Student: The binder, an antibody Fv, covers a mostly helical face of its target, where greasy side chains sit among charged ones, with a strand and a short loop at the edges. The target is a YafQ-family toxin from a bacterial toxin-antitoxin system, found in Prevotellaceae.

Target: MELKVTTQFKKDLKRYKHHVNLMNSLEIVLCRLQEEGEVAPEYLPHPLRGDYKDCMECHVMDDFLLIWFDKSEPVIKLLRLGSHAELFGKGKKK

Starting design: VH: EVQLVESGPGLVQPSQSLSITCTVSGFSLTSEEVHWVRQSPGKGLEWLGVIRSVGYTFYNAAFISRLSITKDNSKSQVFFKMNSLQPNDTAVYYCDRMPTNYVDQGYWGQGTLVTVSA VL: DVLMTQSPLSLPVSLGDQASISCRSSQTDELFDFFVYLEWYLQKPGQSPKLLIYKESNLSYGVPDRFSGSGSGTDFTLKISRVEAEDLGVYYCFQKPLSSNTFGGGTKLEIK

Here is the predicted structure of the unmutated complex.
Amino acid sequence: MELKVTTQFKKDLKRYKHHVNLMNSLEIVLCRLQEEGEVAPEYLPHPLRGDYKDCMECHVMDDFLLIWFDKSEPVIKLLRLGSHAELFGKGKKK
Amino acid sequence: EVQLVESGPGLVQPSQSLSITCTVSGFSLTSEEVHWVRQSPGKGLEWLGVIRSVGYTFYNAAFISRLSITKDNSKSQVFFKMNSLQPNDTAVYYCDRMPTNYVDQGYWGQGTLVTVSA
Amino acid sequence: DVLMTQSPLSLPVSLGDQASISCRSSQTDELFDFFVYLEWYLQKPGQSPKLLIYKESNLSYGVPDRFSGSGSGTDFTLKISRVEAEDLGVYYCFQKPLSSNTFGGGTKLEIK
């Protein structure tokens, strides 16, 4: 599988680039996605609905989530990296 | 003290499988990953694959169809298996612990010569 | 496929010279800047490779400070300020992008 990123994903990475444990866990997840097109069950992968239709989510570690679009074989598009509140919180709640 | 020791067959007939055991000491396979590298006279150093501490494996794309790396954490052993050997697979095979975010030293075994007869 | 191109292939020197070895990656993956690790190894005749530099510029334990590593992105350099006899051998760069790890072709440092 080929991994591609969005502009927002690059911003998310820059925000967390100094979070060593998150980046280490993310590397393992991304390597598996690239090689096999899926993540291991312990990362709790599942499909999303609504605004993220046709997207997958997994728990990279603790409260951090990875969101990707996997309906464009052989491409996986990495969309978001962040906490549940950051990714699914309402804008006016901030 | 960190050590890695490869144990292999030396001579392999064409089309046969190669099995090498890497025995490690001075670190735990539950916390560290082990890489495999070979060196033939024509290619220099060639990375073959890795088994990570949690058991995930990643392989060089050129070898993925015939290479399998496994381990036994309790025996401190990593097992390298490669199928369908040909004479150009003649090389010294190494297991090693490369540096990571948490490990600032690299340790290599002495290597084991594997010759595939013509 | 990711290629690591080292230059020169052979570097003849006199003892006491400066030496400079280059390594260039063909990797253009957008994630490369976040997950790449570049290492330098020295292999002396009859020995296993030994780590000199990790994470582009950090000296491994016991490596003399006449060695230095630099570079980022796709271009990396190993320098030896004053070559000693124990420095002779073949130098390899090694990059660790996500799932595809690659050695350079090697540079032989040898006496003129």

Tutor: Two notes on reading these. Residues are numbered sequentially along each chain, not by an antibody scheme. And both structures and outcomes are computed: binding is estimated from predicted interface scores, and nothing has been measured.

Student: Trial 1 makes three substitutions: VH Phe58Asn in CDR-H2, VH Tyr102Phe in CDR-H3 and VL Ser99Lys in CDR-L3. How does it fare?

Tutor: By the score it is neither superior nor inferior, so the best design so far stays as it was. VH Phe58 packed against target Cys31 and Glu35, which Asn58 only grazes. VH Phe102 keeps Val20 but loses Asn24. VL Ser99 touched Cys31 and Glu35 and hydrogen-bonded to Gln34; Lys99 lies along Gln34 and Glu35. Lysine's positive charge may suit acidic Glu35 and offset losses elsewhere, but the three changes can't be separated.

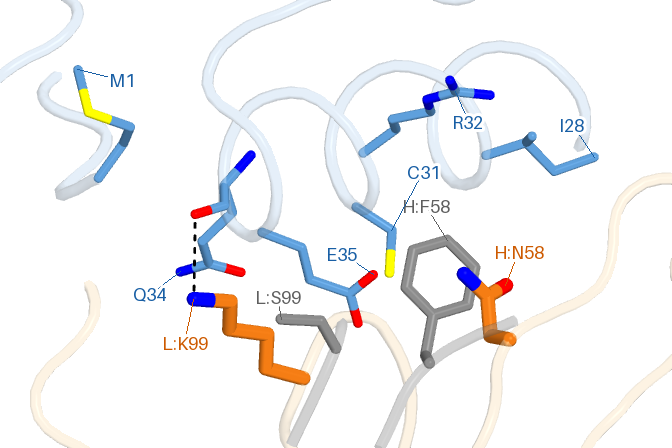
VH Phe58Asn and VL Ser99Lys, with old side chains in gray, new ones in orange and target residues, including Cys31, Gln34 and Glu35, in blue. In every panel, a dashed line is a polar contact in that particular model; a bond that most other predictions lack is treated as absent in the text.

Student: Trial 2 has one substitution, VH Tyr56Asn, in CDR-H2. What happens?

Tutor: It is inferior by the score, and the tyrosine stays. VH Tyr56 rested against target Ile28, Arg32 and Tyr43 and hydrogen-bonded to Glu42. The model can't place the asparagine variant reliably, so its contacts can't be read. A likely reason is that a small polar side chain gives up the aromatic surface tyrosine offered. With only one change, the predicted loss belongs to this substitution, at least in this design.

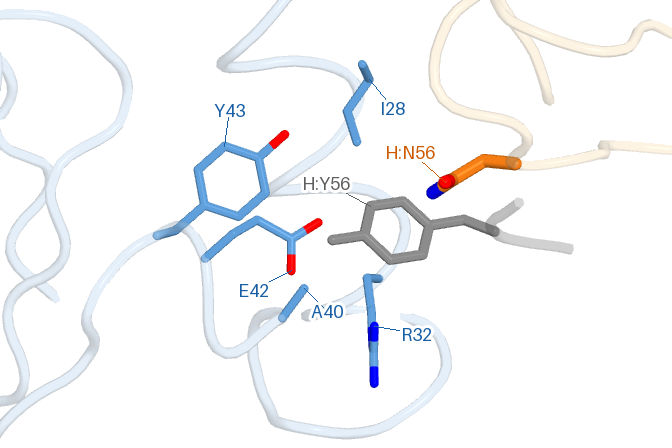
VH Tyr56Asn beside target residues Ile28, Arg32, Glu42 and Tyr43.

Student: Trial 3 turns to CDR-L1, with VL Val36Gly + Tyr37Gly. Does the score move?

Tutor: It does: the pair is superior, and both glycines carry forward in the best design so far. Yet neither position has a steady target contact before or after. Nearby, VL Glu30 loses a hydrogen bond to the backbone of target Val5, and VL Leu31 loses its packing on Leu3. The contacts therefore don't explain the gain, and nothing here says which glycine matters.

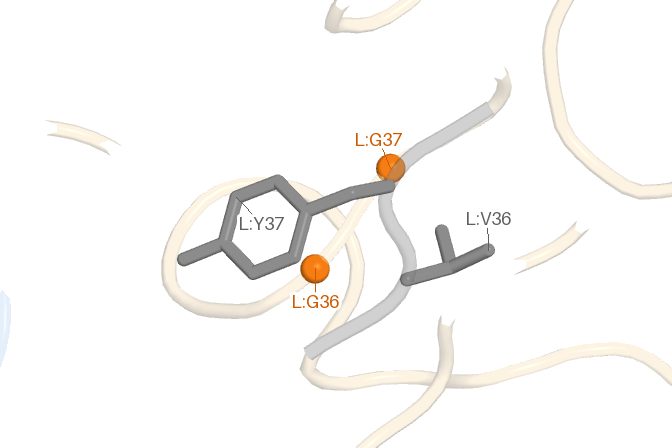
VL Val36Gly and Tyr37Gly, with the old binder laid onto the new pose and no target residue close enough to be drawn.

Student: In Trial 4, VH Tyr56Ser in CDR-H2 is joined by VL Leu98Pro in CDR-L3. Where does that land?

Tutor: On the inferior side, so neither is kept. VH Tyr56 packed against target Ile28 and Tyr43 and hydrogen-bonded to Glu42; Ser56 merely brushes Arg32. VL Pro98 keeps Leu30 and Cys31, and its backbone gains a hydrogen bond to Gln34. VL Leu31 regains Leu3, while VL Ser99 loses Gln34 and Glu35. Serine is probably too small to replace the tyrosine's contacts, though the proline could share the blame.

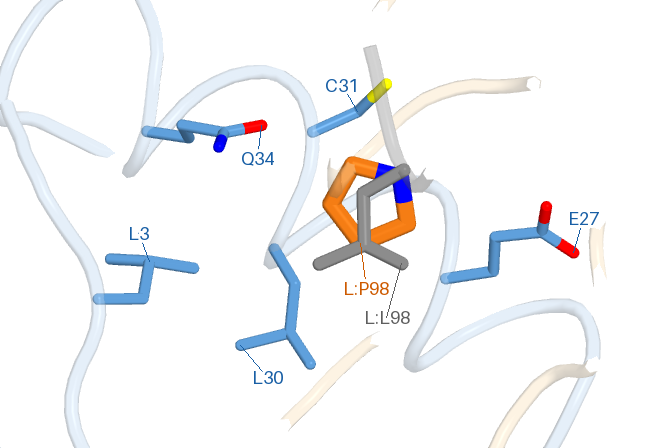
VL Leu98Pro beside target residues Leu30, Cys31 and Gln34.

Student: Trial 5 combines VH Tyr56Phe with two CDR-L3 substitutions, VL Leu98Ile and VL Ser99Asp. The verdict?

Tutor: Far inferior by the score, so the best design so far is unchanged. The variant has no dependable predicted pose, which leaves only the old contacts to reason from: VH Tyr56 with target Ile28, Tyr43 and Glu42; VL Leu98 with Leu30 and Cys31; VL Ser99 with Cys31, Gln34 and Glu35. Placing acidic Asp99 near acidic Glu35 plausibly causes repulsion, but no single change can be held responsible.

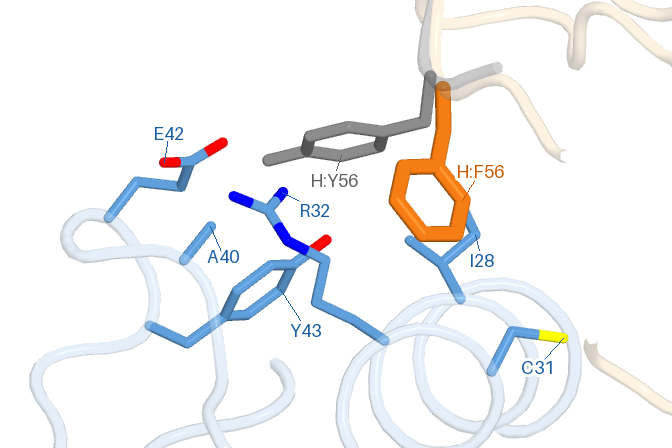
VH Tyr56Phe, with the variant laid onto the earlier design's pose, near target residues Ile28, Glu42 and Tyr43.

Student: Trial 6 spreads out: VH Arg52Pro in CDR-H2, VL Phe35Leu in CDR-L1 and VL Leu98Asn in CDR-L3. What does the score say?

Tutor: Far inferior again, and all three are dropped. Before the change, VH Arg52 formed a salt bridge with target Glu27, VL Phe35 packed among Met23, Leu26, Glu27 and Leu30, and VL Leu98 covered Leu30 and Cys31. The new pose is too uncertain to read. Proline has no charge with which to pair with Glu27, which may contribute, but the drop belongs to the trio.

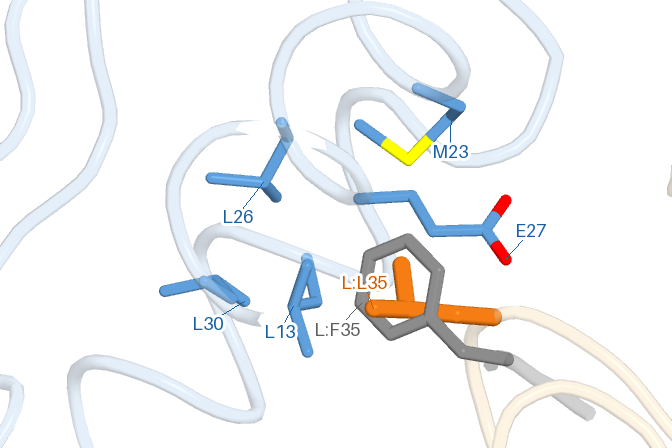
VL Phe35Leu among target residues Met23, Leu26, Glu27 and Leu30.

Student: Trial 7 brings VL Asp29Ser in CDR-L1, plus VL Pro97Leu and VL Ser99Arg in CDR-L3. Better, worse or neither?

Tutor: Superior by the score, so all three join the best design so far. Positions 29 and 97 touch nothing steadily, before or after. VL Arg99 keeps target Cys31 and Glu35, exchanging serine's hydrogen bond to Gln34 for a salt bridge with Glu35. Elsewhere, VL Glu30 gains packing and a salt bridge with Lys10, VL Leu31 gains Leu3, and VH Phe58 loses Glu35. Arginine's positive charge beside an acidic residue is a plausible contributor, not an isolated cause.

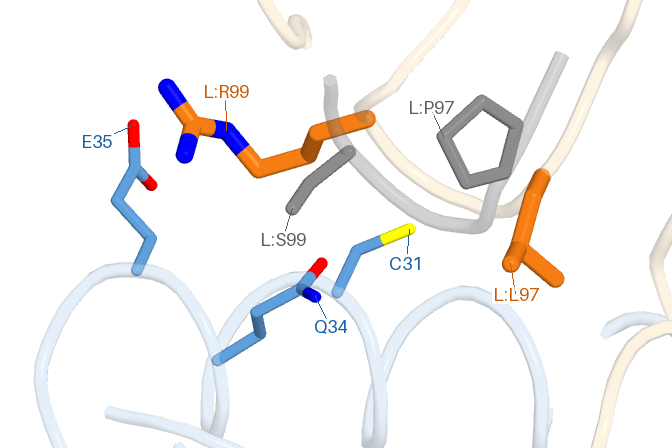
VL Pro97Leu and Ser99Arg near target residues Cys31, Gln34 and Glu35.

Student: Next, Trial 8 pairs VH Thr57Ser in CDR-H2 with VL Leu31Phe in CDR-L1. What becomes of it?

Tutor: The pair is far inferior, and neither substitution is kept. VH Thr57 had only a faint contact with target Arg32, whereas VL Leu31 packed against Leu3, Val5 and Leu78. Once more, the variant's pose can't be trusted. Phenylalanine may be too bulky for leucine's place, but the contacts don't prove it, and the serine change came along too.

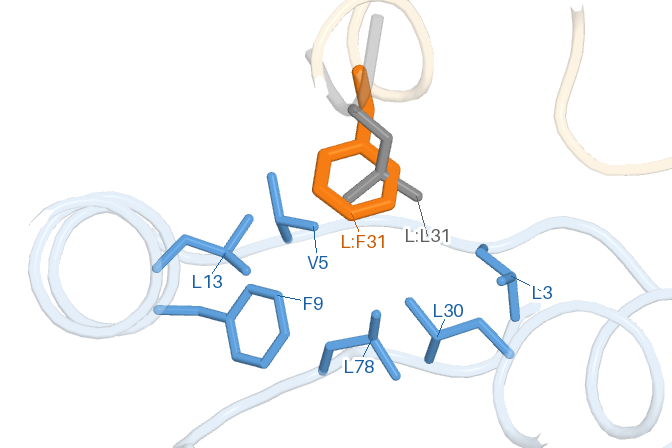
VL Leu31Phe near target residues Leu3, Val5 and Leu78.

Student: Trial 9 tests VH Arg52Lys + Tyr56Asn, both in CDR-H2, with VL Glu30Asp in CDR-L1. Any shift?

Tutor: None to speak of: it is about level by the score, and the best design so far stands. VH Lys52 preserves the salt bridge with target Glu27, as expected from its matching charge. VH Asn56 still packs against Ile28 but loses tyrosine's hydrogen bond to Glu42. VL Asp30 keeps its packing on Val5 and Lys10 without the salt bridge to Lys10. Unlike in Trial 2, Asn56 now arrives with no overall penalty, though in different company.

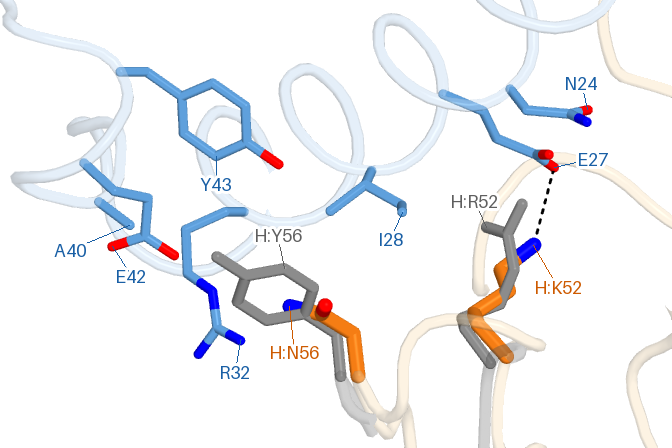
VH Arg52Lys and Tyr56Asn near target residues Glu27, Ile28 and Glu42.

Student: Trial 10 cuts VH Tyr56 down to alanine and reverses a charge in CDR-L3: VH Tyr56Ala with VL Arg99Glu. How does that score?

Tutor: About the same as the best design so far, which is retained. VH Ala56 keeps target Ile28 but loses the hydrogen bond to Glu42. VL Glu99 still touches Cys31, yet gives up arginine's salt bridge with Glu35 and sits near Glu27, a like charge. VL Glu30 also loses Lys10, and VL Phe34 loses Met23. New contacts may compensate: the VH Thr57 backbone hydrogen-bonds to Arg32, VL Glu30 bonds to the backbone of Val5, and VL Leu98 reaches Gln34.

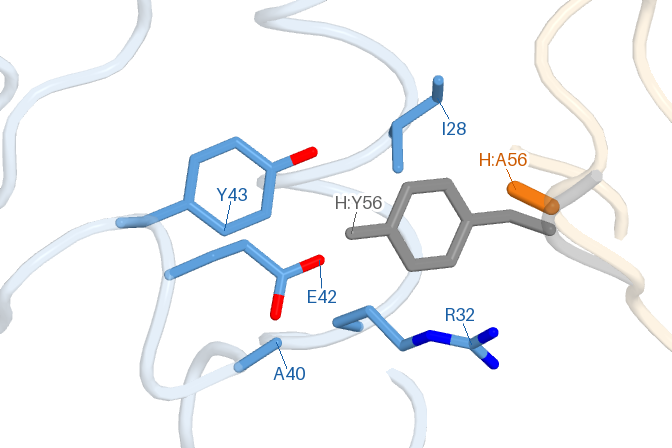
VH Tyr56Ala near target residues Ile28, Arg32, Glu42 and Tyr43.

Student: A single substitution makes up Trial 11: VH Phe58His, in CDR-H2. What is its effect?

Tutor: It is superior by the score, and His58 enters the best design so far. The gain can be assigned to this change, but its contacts don't account for it. VH Phe58 packed against target Ile28, Cys31 and Arg32; His58 keeps only Cys31. VH Arg52 gains Ile28, while VL Leu98 loses Leu30. Perhaps a more polar ring suits this mixed greasy and charged patch.

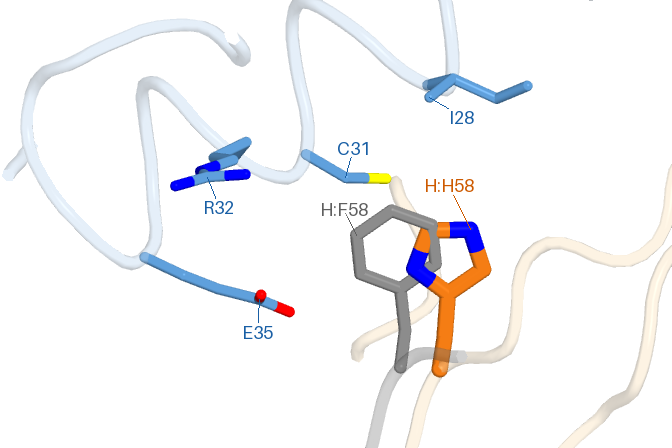
VH Phe58His near target residues Ile28, Cys31, Arg32 and Glu35.

Student: Trial 12 has two light-chain substitutions, VL Phe35Trp in CDR-L1 and VL Arg99Lys in CDR-L3. Are they kept?

Tutor: No, together they are inferior. VL Trp35 holds the same neighbors as phenylalanine: target Leu13, Met23, Leu26, Glu27 and Leu30. VL Arg99 had a salt bridge with Glu27 and contact with Cys31; Lys99 meets only Gln34. That lost charge pairing may contribute. VH His58 gains a hydrogen bond to Glu35 and VL Glu30 a salt bridge with Lys4, but VH Tyr56 loses Glu42, VL Leu31 loses Leu3 and VL Phe34 loses Met23.

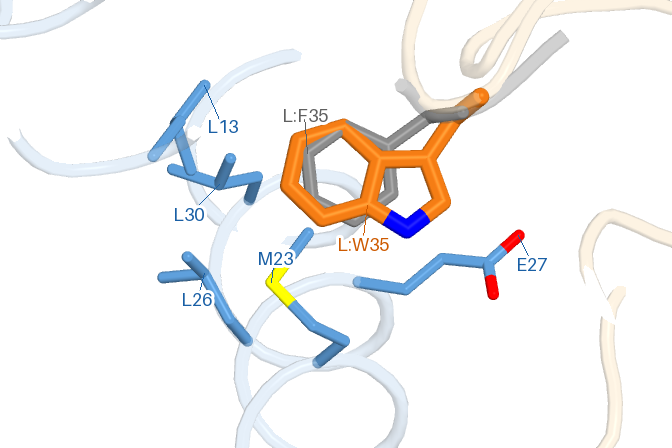
VL Phe35Trp among target residues Leu13, Met23, Leu26, Glu27 and Leu30.

Student: For Trial 13, the substitutions are VH Tyr102Phe in CDR-H3, with VL Glu30Gln + Phe35Leu in CDR-L1. The result?

Tutor: Far inferior, so the best design so far is untouched. VH Phe102 retains target Val20. VL Gln30 stays on Val5 and hydrogen-bonds to its backbone, but the salt bridge with Lys10 is gone. VL Leu35 keeps only Met23 of phenylalanine's five neighbors, probably because it is smaller and lacks the ring. VL Phe34 also loses Met23, and VL Arg99 loses Glu27 and Cys31. The evidence points toward position 35 without isolating it.

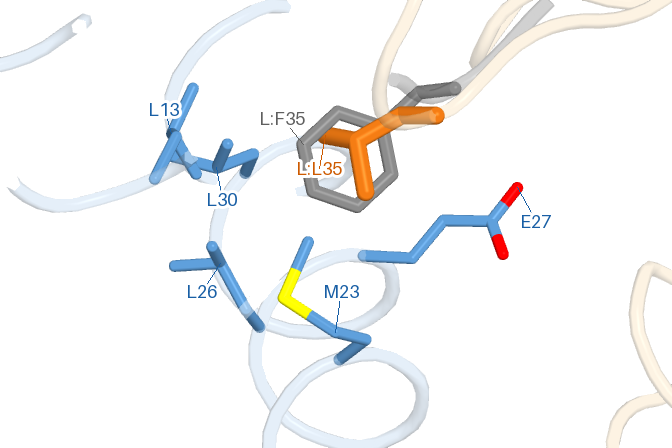
VL Phe35Leu among target residues Leu13, Met23, Leu26, Glu27 and Leu30.

Student: Trial 14 stays on the heavy chain: VH Val54Leu + Tyr56Asn in CDR-H2 and VH Asn101Leu in CDR-H3. Where does it rank?

Tutor: It is superior by the score, and all three substitutions carry forward. VH Leu54 packs against target Asn24 and Ile28, where valine only skimmed Ile28; its larger greasy side chain probably helps. VH Asn56 trades the hydrogen bond to Glu42 for one to Glu27 and keeps Ile28. VH Leu101 makes faint contact with Lys17 and Met23. VH Ser53 now bonds to Asn24 and VH His58 to Glu27, while VL Glu30 gains Lys4. Against that, VH Arg52 loses Ile28, VL Phe35 loses Leu13 and VL Arg99 loses its salt bridge with Glu27.

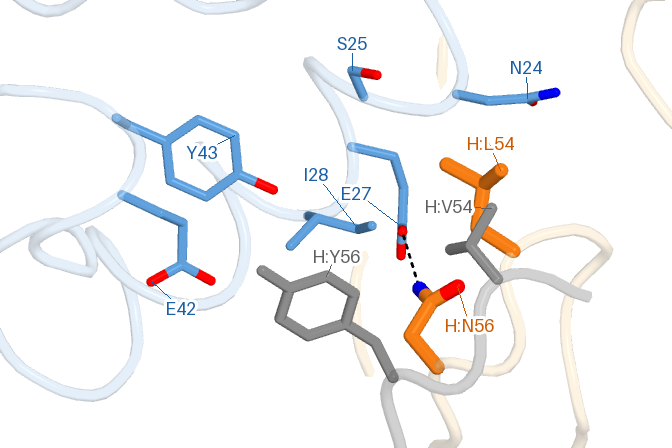
VH Val54Leu and Tyr56Asn near target residues Asn24, Glu27 and Ile28.

Student: Trial 15 substitutes VH Thr30Ser in CDR-H1, VH Gly106Ser in CDR-H3 and VL Glu56Val in CDR-L2. Does anything change?

Tutor: Not by the score, which puts it level with the best design so far, so that design remains. None of the three positions has a steady target contact before or after, which fits the flat result.

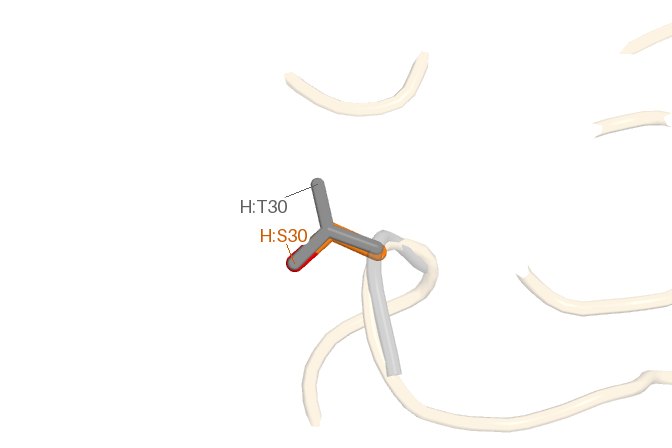
VH Thr30Ser, with no target residue close enough to be drawn.

Student: Which design comes out on top overall?

Tutor: The one from Trial 14, which is far superior to the start by the score.

Final design: VH: EVQLVESGPGLVQPSQSLSITCTVSGFSLTSEEVHWVRQSPGKGLEWLGVIRSLGNTHYNAAFISRLSITKDNSKSQVFFKMNSLQPNDTAVYYCDRMPTLYVDQGYWGQGTLVTVSA VL: DVLMTQSPLSLPVSLGDQASISCRSSQTSELFDFFGGLEWYLQKPGQSPKLLIYKESNLSYGVPDRFSGSGSGTDFTLKISRVEAEDLGVYYCFQKLLRSNTFGGGTKLEIK

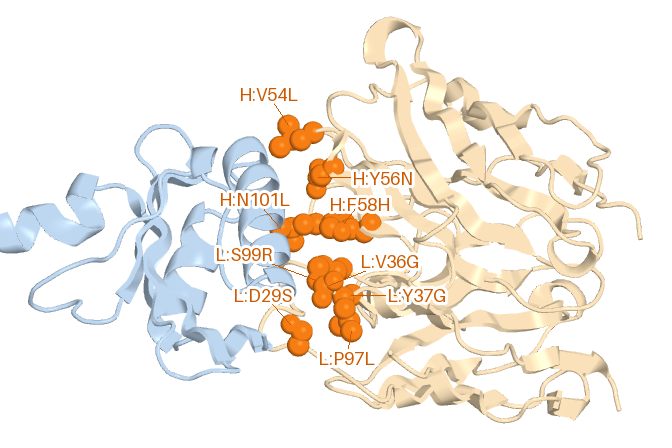
The whole final complex, with the target in pale blue, the binder in pale orange and the side chains that differ from the start as orange spheres.

Student: So what does this target want from a binder?

Tutor: The predictions favor a greasy core ringed by matched charges. In VL, keep Phe35 aromatic among target Met23, Leu26 and Leu30: both trials with leucine there fall far behind, though never alone. Leu31 belongs against Leu3, Val5 and Leu78, and Leu98 over Leu30 and Cys31; every trial altering either one loses, always with other changes present.

Around that core, match charge. A positive side chain at VH 52 pairs with Glu27, and lysine appears to serve as well as arginine. At VL 99, arginine arrives with a gain, while acids near Glu27 and Glu35 look risky, although glutamate once breaks even. An acidic VL 30 can reach Lys4 or Lys10.

In CDR-H2, histidine at 58 has the clearest support, having been tested alone. Leucine at 54 looks useful for Ile28. Position 56 depends on context: replacing tyrosine with asparagine hurts the starting design, yet asparagine sits in the final one. Finally, residues that don't touch the target can still matter, as the paired VL glycines show, even when the contacts can't say why.